Biochemist: What is the target, and where does the binder sit?

Structural biologist: It is a hydroxymyristoyl-ACP dehydratase from Pseudomonadota. The site combines an exposed strand, a short stretch of helix and neighbouring loops. The structures and binding effects are all computed, so experiments might show something different.

Biochemist: The target sequence is: MDDASCGSFLIAADHPCLPGHFPGRPVVPGVVLLDEALALLFATRPGARLGSLRSVRFRLPVLPGQRVEVRQRSGEGAAVQLACRHDDETVLTASVILA

The starting nanobody is: DVQLVESGGGLVQAGGSLRLSCAASGFTFSSSFMYWGRQAPGKGREWVSGINGDGSKTAYASSVKGRFTISRDNAKNTLYLQMNNLKPEDTALYYCVKADANLFPFGEGQETDIYWGQGTQVTVSS

Predicted starting complex, target first:
């Protein structure tokens, strides 16, 4: 198993990519989580380009201020399996199809 | 097959305006969540704005709110981004995004595939 860390990120409550409309208890939008996770993944893979994302599953909510660890492992073919974790619980999984 | 083709990019001076279009085909456009994202040179991808299927709900990154307006014309299967008061930091490749599910609220057990267009370049000179 070639499961490897890509690093971690934290979304601050004043992050410029968050919607300006956060009533009550803001949750980091899935699109923001994906953007940050992909940035870390591609930092480990110079020259790789995103084709598509498949089977994206949002398992647990992430709040601003919570640290998210990003991990990768080789999948079948050109796929890279991406997993995001907070406090050792999986919050997001996806199959990243490289171009 | 899902196809997303962006157009309307170009070179514009700071303070100017551009209107981007994304022509969509290969899926039921009116029931899909649509997004604009961007990627500046040497930087990661950044979402910009999103809109639900009938256009009744929109969302914007705080960095563009008040300057950009997302809209859609479901009769023409086209997504739009009106960009006003452009700044040099808006320089990026802009691409439209189709998702099967809403990417803003978290939905436990929610699963989606995500497709991107090739993008259209926007360059804002100072």
């Amino acid at each position: 198993m070639d499961d490897a860390s890509c690093g971690s990120f934290l979304i601050a409550a004043d992050h410029p990519c968050l919607p300006g409309h956060f009533p009550g208890r803001p949750v980091v939008p899935g699109v923001v989580l994906l953007d940050e996770a992909l940035a870390l993944l591609f930092a480990t893979r110079p020259g790789a380009r995103l084709g598509s994302l498949r089977s994206v599953r949002f398992r647990l909510p992430v709040l601003p201020g919570q640290r998210v660890e990003v991990r990768q492992r080789s999948g079948e073919g050109a796929a890279v399996q991406l997993a995001c974790r907070h406090d050792d619980e999986t919050v997001l999984t996806a199959s990243v199809i490289l171009a | 097959d899902v196809q997303l083709v962006e157009s309307g990019g170009g070179l514009v001076q700071a303070g100017g305006s551009l209107r981007l279009s994304c022509a969509a085909s290969g899926f039921t456009f009116s029931s899909s969540f649509m997004y604009w994202g961007r990627q500046a040179p040497g930087k990661g991808r950044e979402w910009v704005s999103g809109i639900n299927g009938d256009g009744s709900k929109t969302a914007y990154a705080s960095s563009v709110k008040g300057r950009f307006t997302i809209s859609r014309d479901n009769a023409k299967n086209t997504l739009y981004l009106q960009m006003n008061n452009l700044k040099p930091e808006d320089t990026a490749l802009y691409y439209c995004v189709k998702a099967d599910a809403n990417l803003f609220p978290f939905g436990e057990g929610q699963e989606t595939d995500i497709y991107w267009g090739q993008g259209t370049q926007v360059t804002v000179s100072s």

How do they meet?

Structural biologist: Numbering each chain sequentially, with no antibody scheme, the binder's CDR3 loop pairs backbone to backbone with the target strand from L53 to F58. Binder L103 lies against target V31 and F58, while framework W47 and S62 reach the target around P16 and C17.

Biochemist: In the first round, what does G107->N do to affinity?

Structural biologist: Predicted affinity increases, making this the running best. Both glycine and asparagine at this CDR3 position only graze target F58. Binder T112 gains packing on target V56, while binder Q110 loses its backbone hydrogen bond to F58. These contacts don't clearly explain the gain.

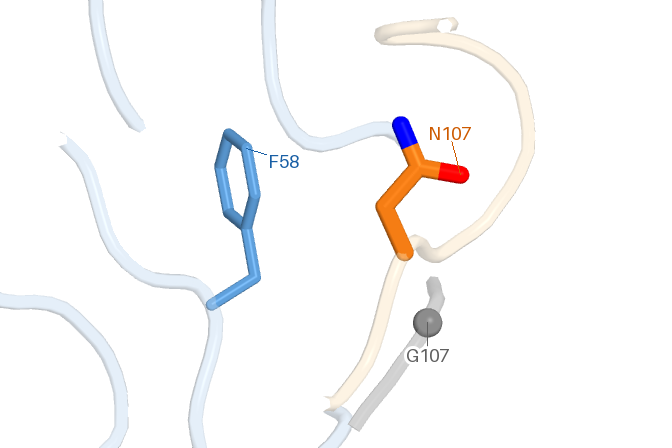
G107->N near target F58, with the old side chain gray, the new one orange and target residues blue. Each close-up shows one of several predicted models, with close polar atoms joined by dashes; the text counts only contacts that most of the models share.

Biochemist: Would it bind better or worse after A101->I?

Structural biologist: Better, by prediction, so the running best now carries both edits. This CDR3 alanine has no stable contact, whereas isoleucine reaches target F58, plausibly burying more of its hydrophobic ring. Binder Y35 also settles on target V31, though some packing elsewhere is lost.

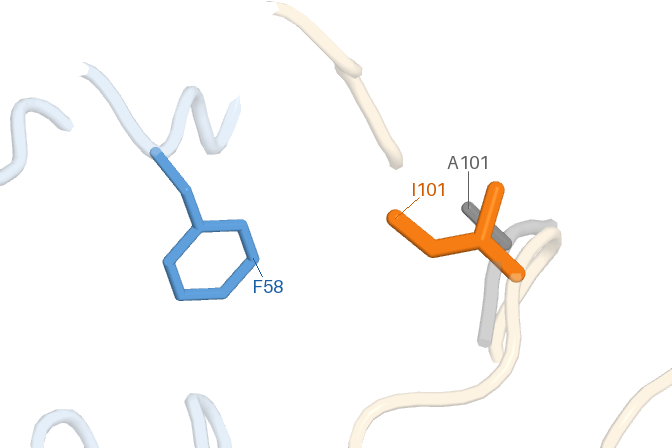
A101->I beside target F58.

Biochemist: Would I regret ordering G109->Q/E111->L, both in CDR3?

Structural biologist: Probably; predicted binding gets much worse. Glycine's backbone hydrogen bond to target F58 disappears with glutamine. Leucine lies against target S55 and R57 but cannot make glutamate's hydrogen bond to S55. Either edit could be responsible.

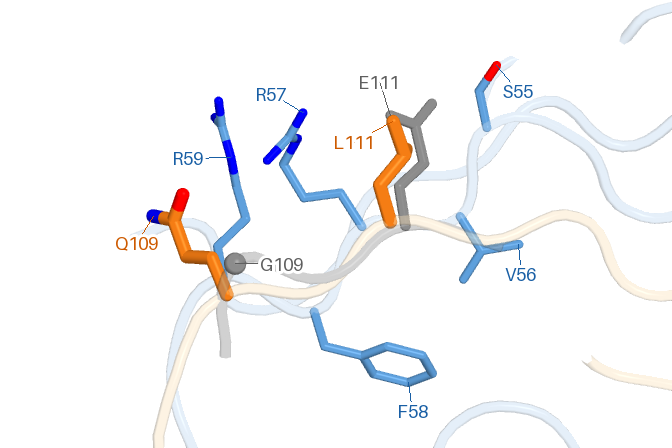
G109->Q/E111->L along target S55 to R59.

Biochemist: With just G109->T, does it hold on as well as the running best?

Structural biologist: No, it is predicted to hold far less well. Threonine loses the backbone bond to target F58 and finds no lasting contact, and binder L103 loses its backbone bond to target V31. The loop may need a shape that glycine adopts more easily.

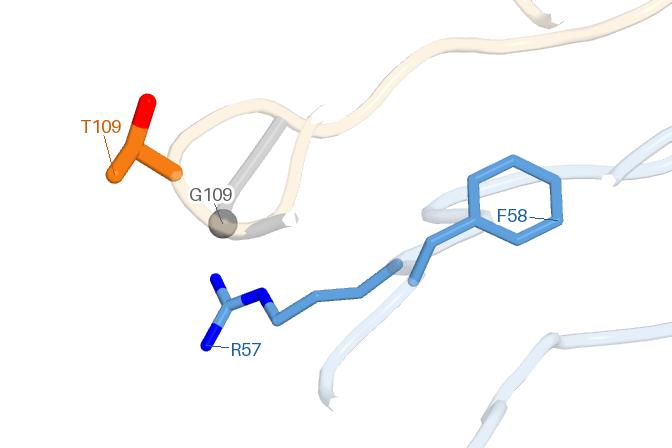
G109->T near target R57 and F58.

Biochemist: Does G109->H tend to improve or spoil binding?

Structural biologist: It tends to spoil it in the predictions, though less severely. Histidine keeps the backbone bond to target F58, which may soften the loss, but binder T112 loses its backbone bond to target S55. Glycine stays.

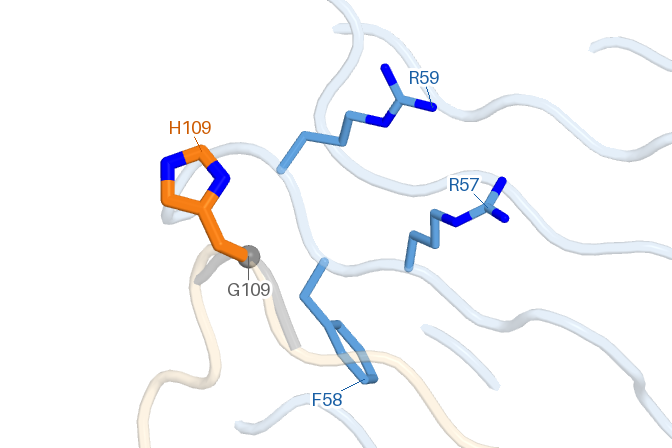
G109->H near target R57, F58 and R59.

Biochemist: How does D113->P affect affinity?

Structural biologist: Predicted affinity drops sharply, and no reliable pose emerges. This CDR3 aspartate lies against target R54 and hydrogen-bonds to the backbone of S55. Proline removes that polar side chain and constrains the binder's backbone within the paired stretch; both could matter.

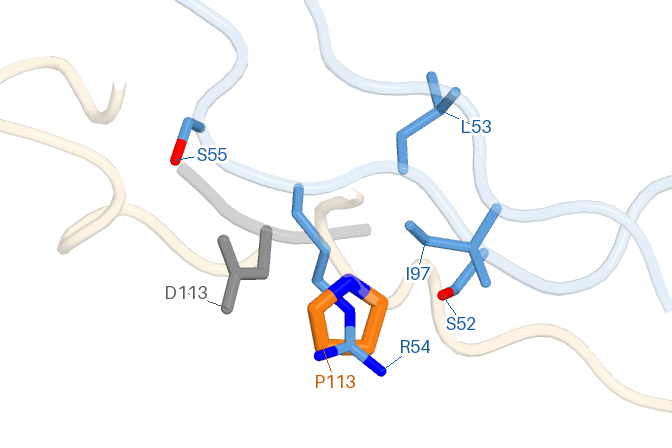
D113->P laid onto the earlier design's pose, with target S52 to S55 and I97.

Biochemist: Better or worse after E108->K/T112->Y?

Structural biologist: Much worse, the predictions suggest. In CDR3, E108 rests on target R59, and T112 pairs with the backbone of target S55 and V56. Lysine might repel the arginine, or tyrosine might crowd the strand, but the variant's placement is too uncertain to tell.

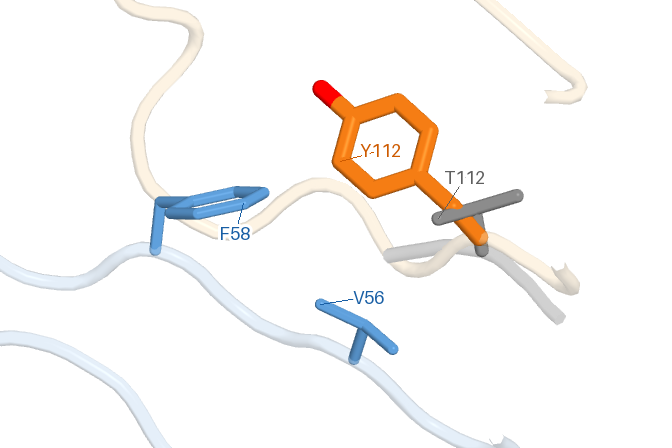
The T112->Y edit near target V56 and F58.

Biochemist: Is Y35->N/N107->L an order I'd regret?

Structural biologist: Likely so; predicted binding weakens. In CDR1, asparagine gives up tyrosine's packing on target V31. Leucine sits more fully on target F58 than N107 does, but binder I101 loses that ring. The hydrophobic contact seems to be traded rather than added, and neither edit can be blamed alone.

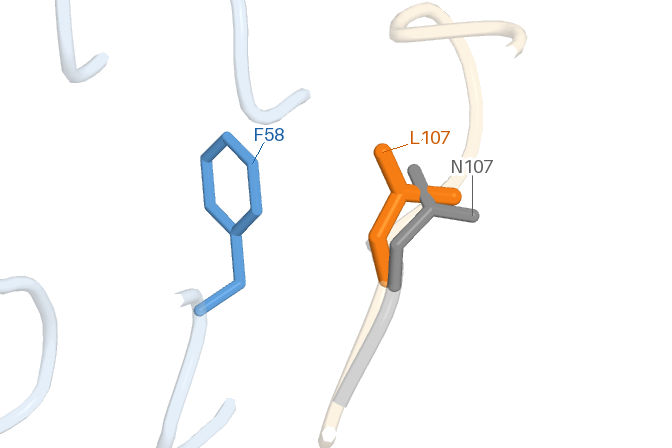
The N107->L edit beside target F58.

Biochemist: Does the I101->F variant grip as well as before?

Structural biologist: No, its predicted grip is far weaker. Phenylalanine fails to keep isoleucine's contact with target F58, and binder W116 comes away from target L38. Since isoleucine beats both alanine and phenylalanine, size and shape seem to matter as well as hydrophobicity.

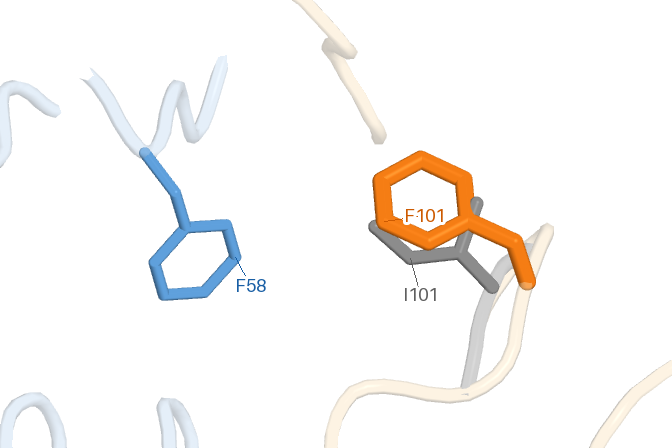
I101->F near target F58.

Biochemist: Would D113->F help or harm binding?

Structural biologist: It is predicted to harm it badly, leaving no trustworthy pose. Like proline, phenylalanine can neither complement the charge of target R54 nor offer a side-chain hydrogen bond to S55. That shared result suggests aspartate's polar chemistry matters here.

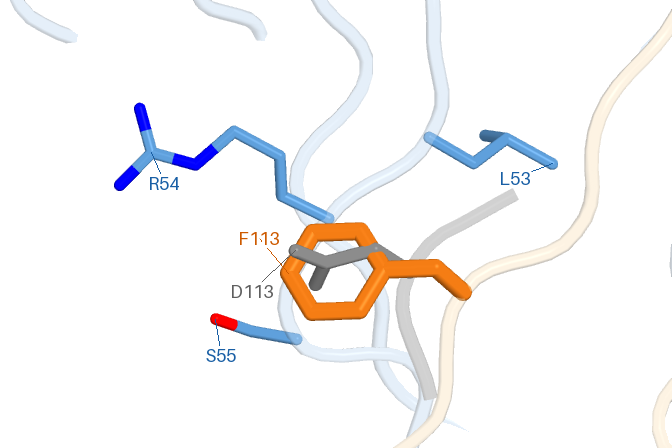
D113->F near target L53, R54 and S55.

Biochemist: What is the effect of L103->F?

Structural biologist: Computed affinity falls steeply, and the binder cannot be placed with confidence. The CDR3 leucine nestles against target V31 and F58 while its backbone bonds to G30 and V31. A rigid, larger ring may not fit without disturbing those bonds.

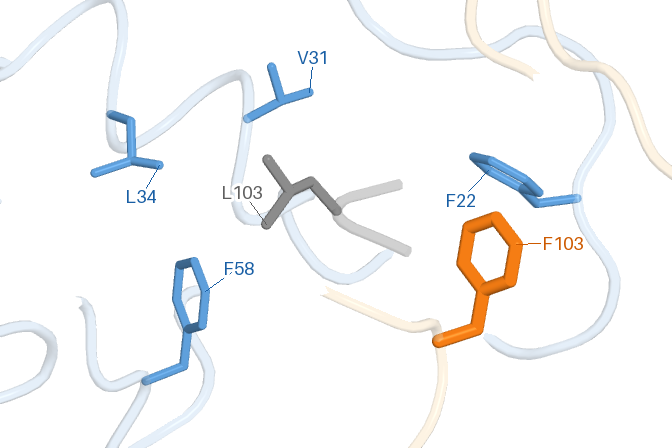
L103->F laid onto the earlier design's pose, with target F22, V31, L34 and F58.

Biochemist: Would E111->I/Y115->F bind better or worse?

Structural biologist: Far worse, according to the predictions. Isoleucine touches target S55 and R57 but loses the hydrogen bond to S55, while phenylalanine at CDR3 position 115 keeps tyrosine's packing on target S52 and R54. As with leucine, losing glutamate is a plausible cause, but again it comes with another edit.

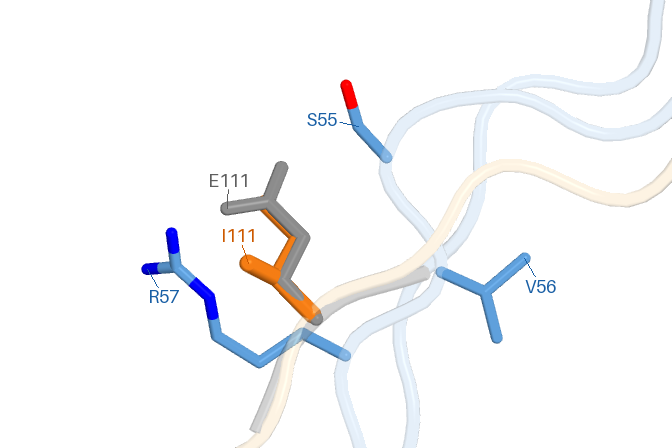
The E111->I edit beside target S55, V56 and R57.

Biochemist: Would I be sorry to order E108->F?

Structural biologist: Probably; modelled binding gets worse. Glutamate touches only target R59, while phenylalanine spreads from F58 to P61. However, binder I101 leaves target F58, and binder E111 loses its hydrogen bond to target S55. Broader contact here may come at the expense of the rest of the loop.

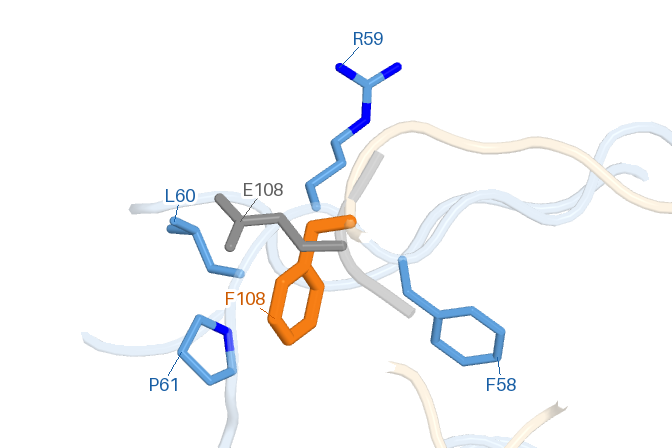
E108->F against target F58 to P61.

Biochemist: Does T58->V/P105->G hold on as well as before?

Structural biologist: Yes, and even better by prediction, so both edits join the running best. Binder position 58, in CDR2, makes no stable contact either way, and CDR3 position 105 only skims the target near G30. Binder N107 now hydrogen-bonds to the backbone of target G30 and packs on F58, and binder E108 meets target P61, while binder F106 leaves target F58 and L60. Glycine may let the loop resettle, but the edits' contributions cannot be separated.

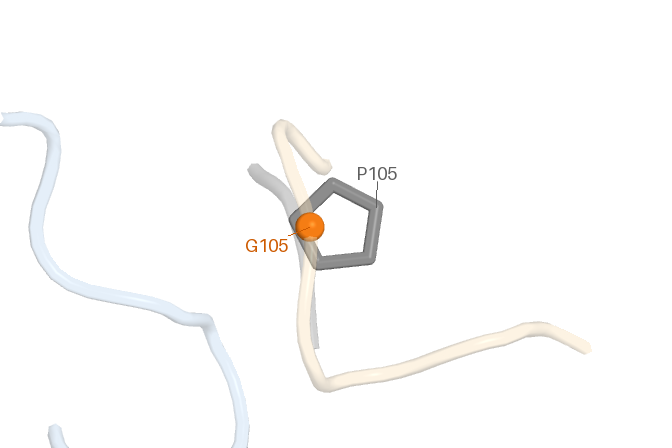
The P105->G edit, with no target residue close enough to be drawn.

Biochemist: Does N107->F/E108->Y improve or spoil things?

Structural biologist: It is expected to spoil binding badly. Phenylalanine loses asparagine's hydrogen bond to target G30 and only brushes F58. Tyrosine extends glutamate's contact with target P61 to R59 and L60, yet binder Q110 loses the backbone bond it makes to target F58 in the running best.

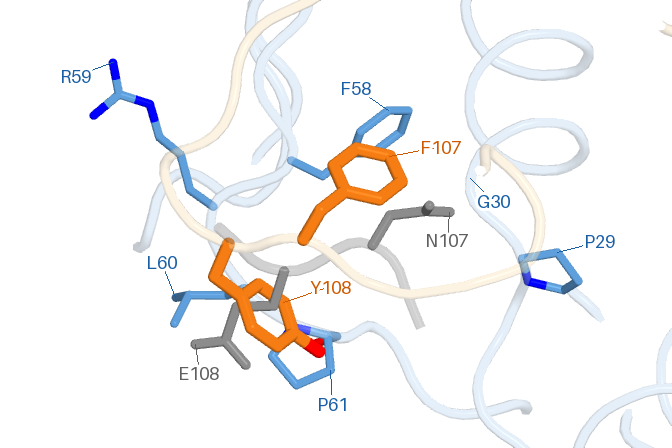
N107->F/E108->Y with target P29, G30 and F58 to P61.

Biochemist: And the effect of N107->D/E108->F?

Structural biologist: Predicted affinity decreases greatly. Aspartate resembles asparagine in shape but lacks its hydrogen-bond donor, and the bond to target G30 goes, as does most contact with F58. Phenylalanine again covers target F58 to P61. It is unfavorable alone in the earlier design, so aspartate need not bear all the blame.

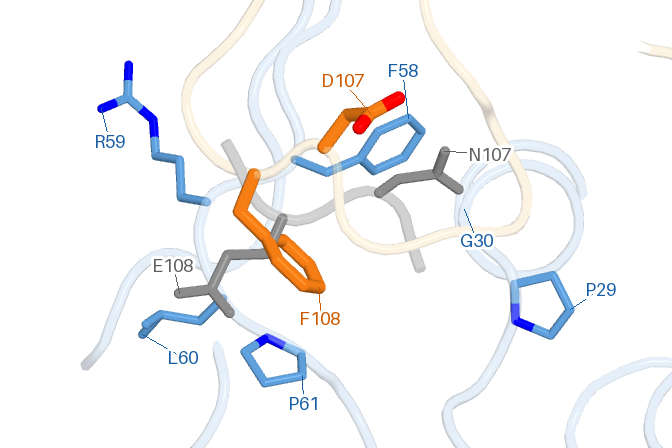
N107->D/E108->F with target P29, G30 and F58 to P61.

Biochemist: Better or worse with E108->L?

Structural biologist: Worse, in the model. Leucine trades glutamate's contact with target P61 for R59 and L60. With phenylalanine also losing, a hydrophobic side chain seems a poor match here, perhaps because an acid suits the nearby target R59.

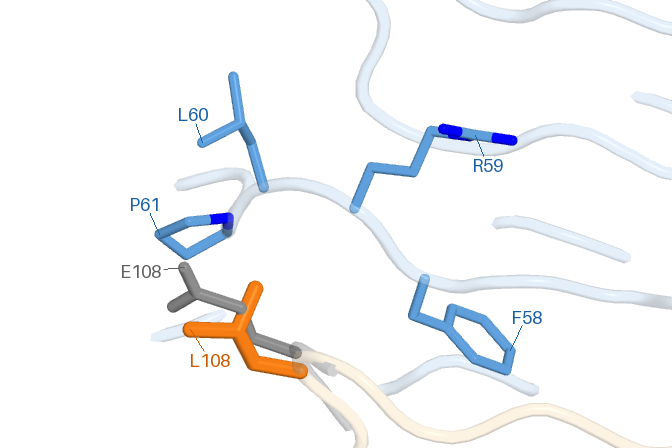
E108->L near target F58 to P61.

Biochemist: Which design comes out best overall?

Structural biologist: The one carrying T58->V/A101->I/P105->G/G107->N. Its modelled interface is confident, and it is predicted to bind far better than the start.

Its sequence is: DVQLVESGGGLVQAGGSLRLSCAASGFTFSSSFMYWGRQAPGKGREWVSGINGDGSKVAYASSVKGRFTISRDNAKNTLYLQMNNLKPEDTALYYCVKADINLFGFNEGQETDIYWGQGTQVTVSS

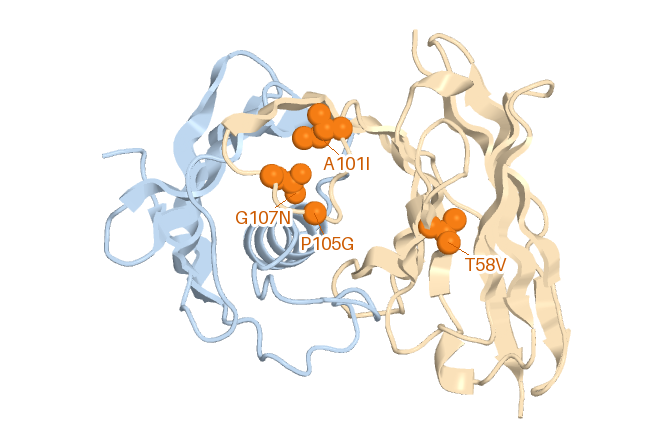
The final complex, with the target pale blue, the binder pale orange and side chains that differ from the start as orange spheres.

Biochemist: So what does this target want from a binder?

Structural biologist: The predictions favor a CDR3 that pairs with the target strand through the backbones of binder G109, Q110, T112 and I114, with glycine kept at 109. Target F58 and V31 suit medium-sized aliphatic side chains, binder I101 and L103, and binder N107 adds a hydrogen bond to target G30. The strand's arginines appear to suit acids: binder D113 lies against target R54, and binder E111 forms a salt bridge with target R57. Binder Y35, W47 and W116 supply surrounding aromatic packing, though only Y35 is ever edited, and never alone.

The predictions disfavor phenylalanine at binder 101 or 103, replacing G109, and swapping E108, D113 or, less certainly, E111 for hydrophobic residues. Extra contact with the target is no gain in these models if the loop gives up its existing hydrogen bonds and packing to make it.